# Mutating a minibinder against a flavodoxin family protein

The target is a flavodoxin family protein from Bullifex, possibly a single domain of it.

Target sequence: MQACIVIGGKNKDDQGILAVAKALSKGLESQGHSVDIINAYIDNDKKLTFYDYVIVGSSATTAFGGSIPDVISTFLKRCGQVSGKRCLAFVTKGGLRSQKTLSSLMKIMEQEGMYLKYSEVFKNEASALALGKRLNIERNF

Starting binder sequence: DEIESLYYQVLQRLQRLRDRNGELFAELQAELFEPGNRYRSGEMSLAEFEEEVRRYERIAAAQ

Predicted structure:
Amino acid sequence: MQACIVIGGKNKDDQGILAVAKALSKGLESQGHSVDIINAYIDNDKKLTFYDYVIVGSSATTAFGGSIPDVISTFLKRCGQVSGKRCLAFVTKGGLRSQKTLSSLMKIMEQEGMYLKYSEVFKNEASALALGKRLNIERNF
Amino acid sequence: DEIESLYYQVLQRLQRLRDRNGELFAELQAELFEPGNRYRSGEMSLAEFEEEVRRYERIAAAQ
């Protein structure tokens, strides 16, 4: 399967969310999937039309009051056809509002018509790697 | 709307099960996403969606 991981961290240089995305990617690649990591701050013109599965990650900070960065919603409105795509939402644990941040992210993804299949608050890279090794992103063709 | 808000509250409540019983968390979350997806796509009525959400609210409360 061709999958992508779109990240929208605290800023374009958020190393925490990048490390989690890389670990998740490595786990999925161990299953034989192809995975691209897309930074919503940098790769803002990237189109998602050809991916079979779309993962979107955000980080929570006290500066955002538990909301997600605007860059994620902006990216999803510009990234091409995502309606009906199977997806996963994740948040990196970085503050007290991680669960509310995850709910906000899921709502935005569902408002774009994406089909949620899984969601997670990742504690660390090890948790992301473990999920990536076992997460089933195959569709029954 | 009121039922959509409840739907996200139940999903949030299920996240608290993740550390205690990860297999059950994954199963219940996947089961609840299905009516959410079907309702948004027009394959399920609001009344049917509400019934499913309230069923999972009760299941989550029992955990």

All structures and binding outcomes here are predictions, with no measurements behind them.

## Variant 1

Q: What follows from mutating the binder's glutamine 12 to asparagine and glycine 22 to glutamate?

A: Predicted binding improves, and this variant becomes the incumbent. In the binder's first helix, Asn12 still rests against target Gln99 and adds a hydrogen bond to target Ser103. In the second, Glu22 forms a salt bridge with target Arg134 where glycine had no lasting contact. Either mutation could be responsible.

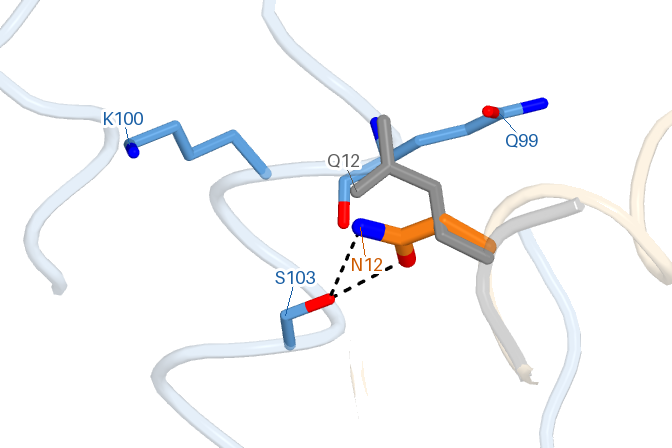
Glutamine 12 to asparagine near target Gln99 and Ser103, with the old side chain gray, the new one orange and target residues blue. Throughout, dashed lines are the polar contacts of just the one model drawn; a bond that most other predictions lack is treated as absent in the text.

## Variant 2

Q: How does the incumbent respond to tyrosine 7 to arginine and asparagine 12 to alanine?

A: The modelled interaction gets stronger, so both mutations are carried forward alongside Glu22. Binder Arg7 replaces a hydrogen bond to target Glu110 with a salt bridge. Binder Ala12 keeps touching target Gln99 but loses the bond to target Ser103, which binder Tyr8 now engages through a backbone hydrogen bond. The new charge pair plausibly helps, though it is not tested alone.

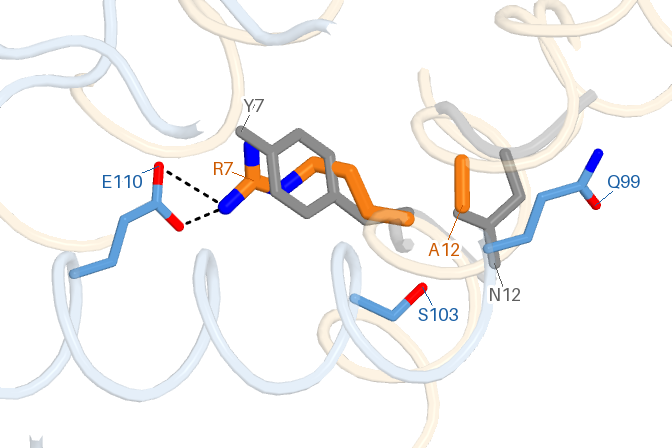
Tyrosine 7 to arginine and asparagine 12 to alanine, with target Gln99, Ser103 and Glu110.

## Variant 3

Q: What about glutamine 15 to arginine with alanine 26 to valine?

A: Predicted binding is essentially unchanged, and the incumbent stays. Binder Arg15 gains a salt bridge to target Glu120 and a hydrogen bond to target Gln99, but gives up the target's Leu102 and Val121. Binder Val26 sits more fully against target Tyr118, while binder Leu11 leaves target Met106. Gains and losses may cancel.

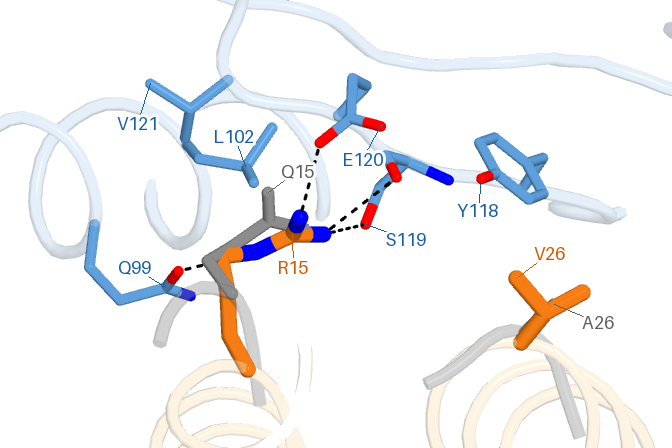
Glutamine 15 to arginine and alanine 26 to valine, with target Gln99, Tyr118 and Glu120.

## Variant 4

Q: What is the effect of tyrosine 8 to histidine and phenylalanine 33 to serine?

A: Predicted affinity falls sharply, and the binder cannot be placed reliably. In the incumbent, Tyr8 lies along the target helix at Ser103, Met106, Lys107 and Glu110, while binder Phe33 covers target Met106 and Leu116 through Tyr118. Smaller, more polar side chains probably leave this surface poorly covered.

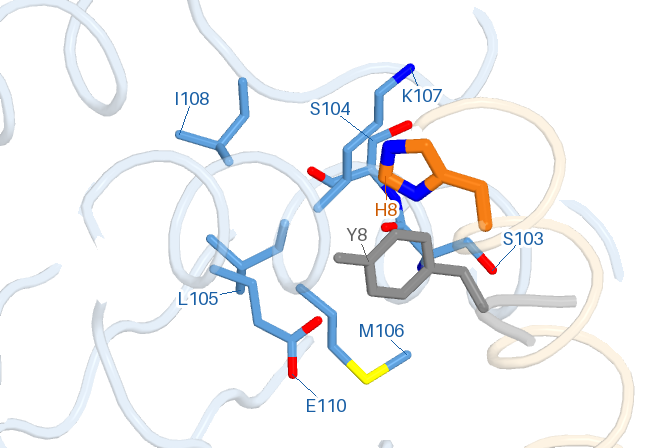
Tyrosine 8 to histidine, overlaid on the incumbent's pose beside target Met106, Lys107 and Glu110.

## Variant 5

Q: How do arginine 16 to leucine and asparagine 37 to arginine fare?

A: The modelled interaction stays about the same, and neither is kept. Glancing contacts become closer ones, binder Leu16 with target Gln99 and binder Arg37 with target Tyr115. Extra packing at these spots appears to add little.

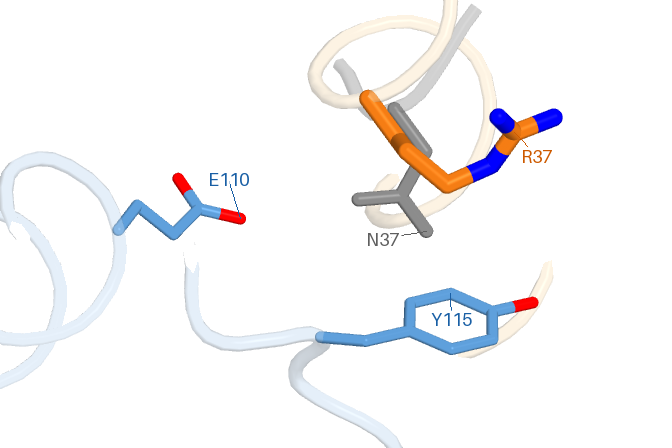
Asparagine 37 to arginine, with target Glu110 and Tyr115.

## Variant 6

Q: What happens with arginine 7 to isoleucine and tyrosine 8 to histidine?

A: By the model, this variant is far less likely to bind, and no dependable complex emerges. Both original residues engage target Glu110. Isoleucine cannot form the salt bridge, and histidine may be too short to reproduce tyrosine's hydrogen bond and packing.

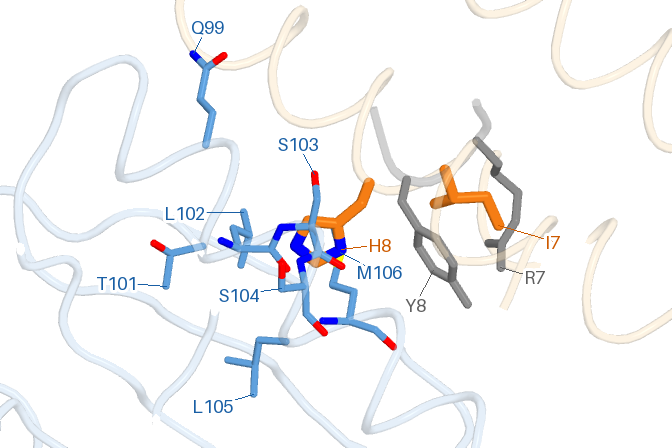
Arginine 7 to isoleucine and tyrosine 8 to histidine, overlaid on the incumbent's pose near target Ser103 and Met106.

## Variant 7

Q: Where do glutamine 9 to lysine and phenylalanine 33 to tyrosine lead?

A: Predicted binding is greatly reduced, leaving the binder's position uncertain. Binder Gln9 only grazes target Ser103, so suspicion falls on position 33. An added hydroxyl may fit poorly against target Met106 and Leu116, although the lysine could also contribute.

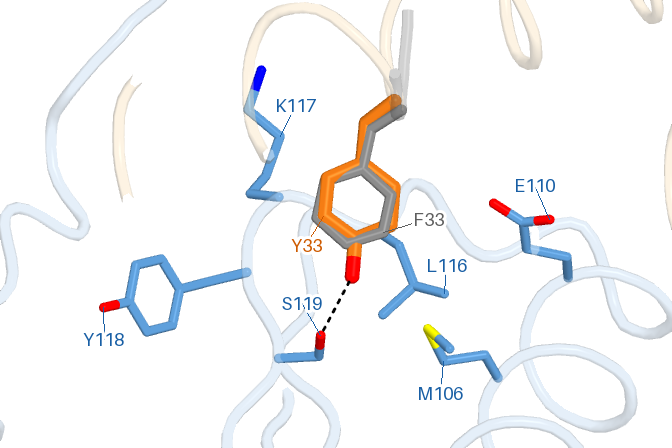
Phenylalanine 33 to tyrosine, with target Met106, Leu116 and Tyr118.

## Variant 8

Q: What comes of phenylalanine 33 to serine with arginine 40 to asparagine?

A: The modelled interaction gets much weaker, with no trustworthy arrangement to inspect. Serine removes the ring that covers target Met106 and Leu116, and neutral asparagine cannot replace binder Arg40's salt bridge to target Glu110. Both losses may matter.

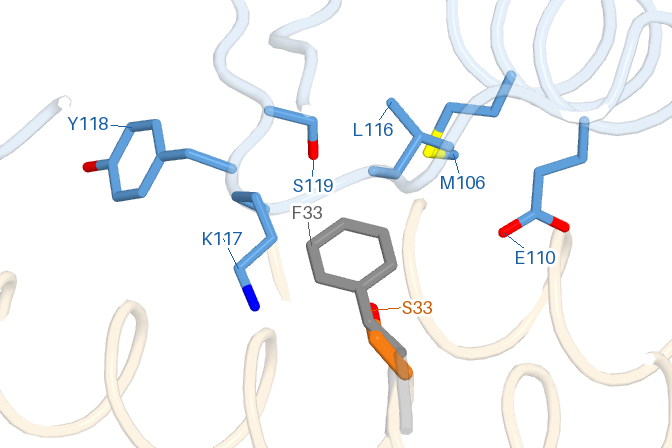
Phenylalanine 33 to serine, overlaid on the incumbent's pose near target Met106, Leu116 and Tyr118.

## Variant 9

Q: How about glutamine 29 to asparagine and phenylalanine 33 to leucine?

A: Predicted affinity falls steeply. Binder Asn29 keeps the hydrogen bonds to target Ser119 but no longer packs against it, and binder Gln15 loses a bond to that serine. Binder Leu33 still touches target Leu116 through Tyr118 but misses Met106. This suggests that position 33 needs reach as well as hydrophobicity, though the shorter residue 29 may share the blame.

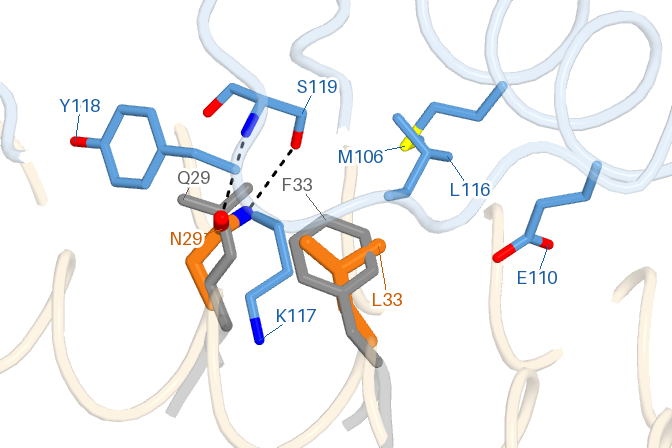
Glutamine 29 to asparagine and phenylalanine 33 to leucine, with target Met106, Tyr118 and Ser119.

## Variant 10

Q: What results from glutamine 15 to arginine and phenylalanine 33 to arginine?

A: Binding becomes far less likely in the model, which finds no convincing placement. Binder Arg15 is tolerated in variant 3, so the likelier cause is a charge replacing the ring against target Met106 and Leu116, close to the target's positive Lys117.

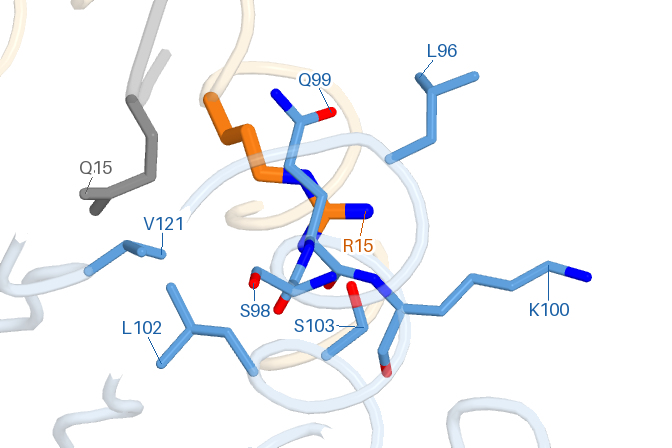
Glutamine 15 to arginine, overlaid on the incumbent's pose near target Gln99, Leu102 and Val121.

## Variant 11

Q: What do tyrosine 8 to glutamine and glutamate 22 to glutamine do?

A: They reduce predicted binding severely. Binder Gln8 merely brushes the target helix that tyrosine covers. Binder Gln22 touches target Arg134 and hydrogen-bonds to target Tyr118, but the salt bridge is gone. The new contacts apparently cannot make up for losing a ring and a charge together.

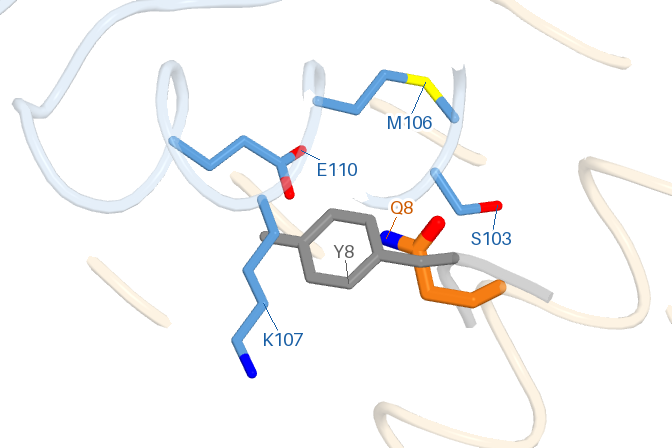
Tyrosine 8 to glutamine, with target Ser103, Met106, Lys107 and Glu110.

## Variant 12

Q: How does alanine 12 to asparagine combine with arginine 18 to phenylalanine?

A: Predicted affinity drops a long way, and the bound geometry is unresolved. Binder Asn12 is accommodated beside target Gln99 in variant 1, which points toward position 18. There, phenylalanine cannot keep arginine's salt bridge to target Glu120.

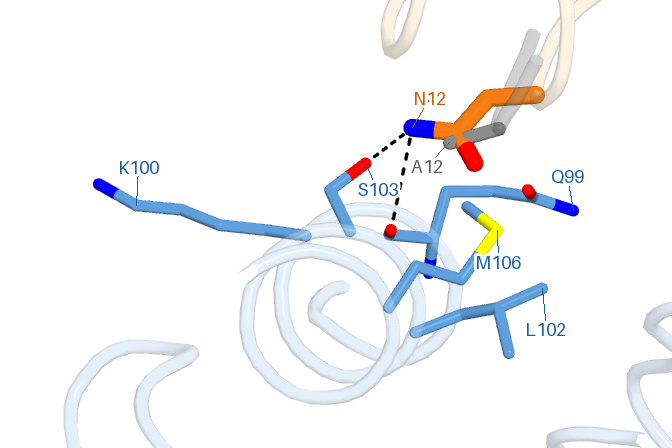
Alanine 12 to asparagine, with target Gln99 and Ser103.

## Variant 13

Q: What follows from glutamate 4 to tyrosine and tyrosine 8 to glutamine?

A: The modelled interaction gets weaker. Binder Tyr4 removes a negative charge near target Glu110 and leans on target Lys107. However, the binder shifts: its Gln8 meets target Gln99 and Ser103 without covering Met106, and its Gln15 loses the hydrogen bonds to target Ser119. A ring at position 4 seems not to replace one at position 8.

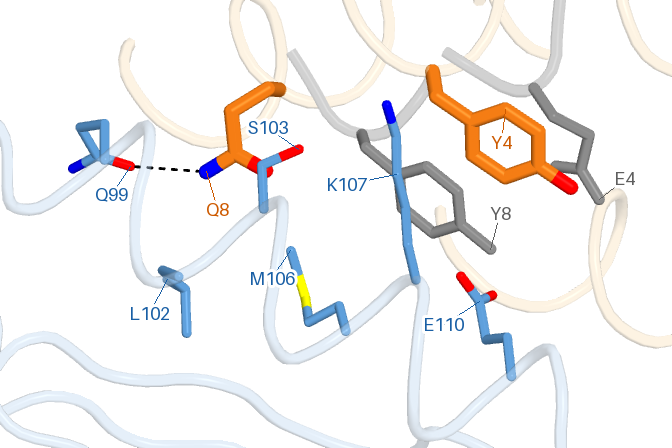
Glutamate 4 to tyrosine and tyrosine 8 to glutamine, with target Gln99, Ser103, Lys107 and Glu110.

## Variant 14

Q: What is the effect of arginine 16 to alanine and glutamate 27 to arginine?

A: Predicted affinity holds roughly level, and the incumbent remains. Binder Arg16 only skims target Gln99, and Ala16 makes no persistent contact, nor does either residue at binder position 27. Both sites appear peripheral.

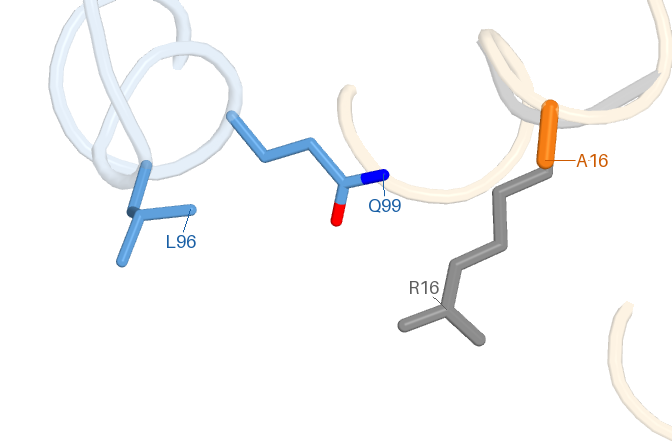
Arginine 16 to alanine, with target Leu96 and Gln99.

## Variant 15

Q: How do arginine 7 to alanine and leucine 11 to phenylalanine fare?

A: Predicted binding is much reduced, and no reliable fit is found. Alanine forfeits the salt bridge to target Glu110, while phenylalanine may crowd the spot where binder Leu11 meets target Met106. The two effects cannot be separated.

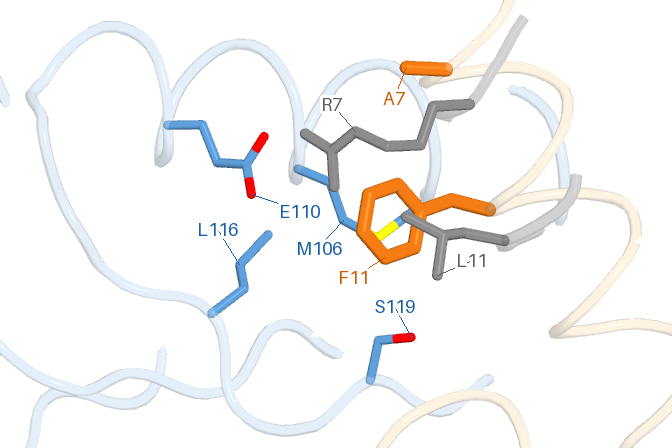
Arginine 7 to alanine and leucine 11 to phenylalanine, overlaid on the incumbent's pose near target Met106 and Glu110.

## Variant 16

Q: What happens with glutamine 15 to arginine and proline 35 to valine?

A: Predicted affinity rises, and this variant becomes the incumbent. Binder Arg15 again trades the target's Leu102 and Val121 for a salt bridge to Glu120 and a hydrogen bond to Gln99, while still bonding to Ser119. Binder position 35 has no lasting target contact before or after, so contacts do not explain the difference from variant 3. Removing proline may ease the backbone of the second helix, but that is conjecture.

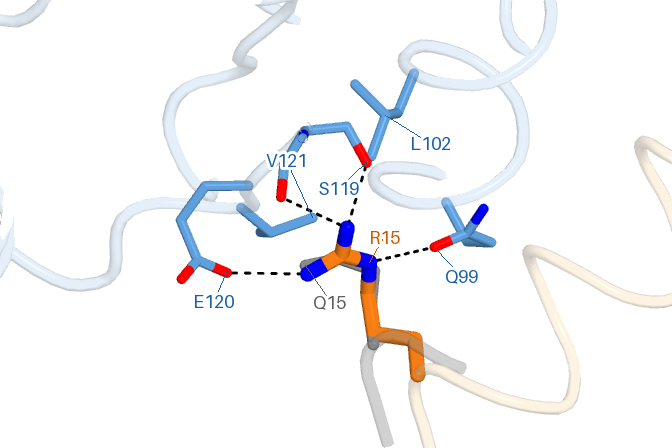
Glutamine 15 to arginine, with target Gln99, Ser119 and Glu120.

## The resulting design

Variant 16 is the best overall, with predicted binding far stronger than at the start. It carries Arg7, Ala12, Arg15, Glu22 and Val35.

Final binder sequence: DEIESLRYQVLARLRRLRDRNEELFAELQAELFEVGNRYRSGEMSLAEFEEEVRRYERIAAAQ

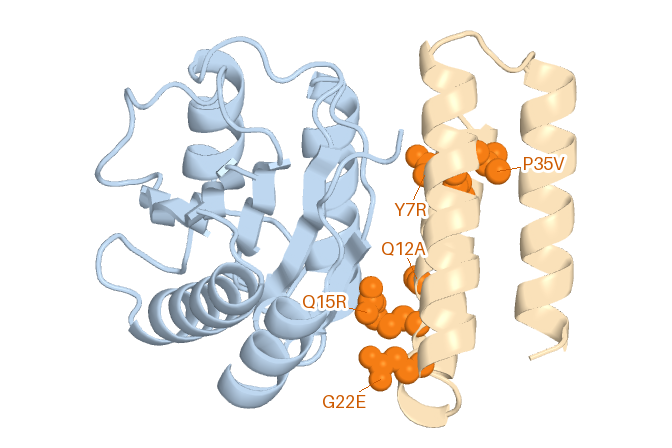
The final complex, with the target pale blue, the binder pale orange and side chains that differ from the start as orange spheres.

## What this target wants

The predictions favor two aromatic binder residues around target Met106: Tyr8, which also hydrogen-bonds to target Glu110, and Phe33, which extends over target Leu116 through Tyr118. Every variant replacing either has reduced predicted binding, although each includes a second mutation.

Around them, the favored designs match charges. Binder Arg7 and Arg40 pair with target Glu110, binder Arg15 and Arg18 with target Glu120, binder Asp19 with target Lys123, and binder Glu22 with target Arg134. Binder Gln29 supplies hydrogen bonding to target Ser119.

On the binder, alanine suffices at position 12, and positions 16, 26, 27 and 37 appear tolerant. The predictions argue against shrinking either aromatic residue, adding polarity at 33, enlarging 11 or removing the salt bridges.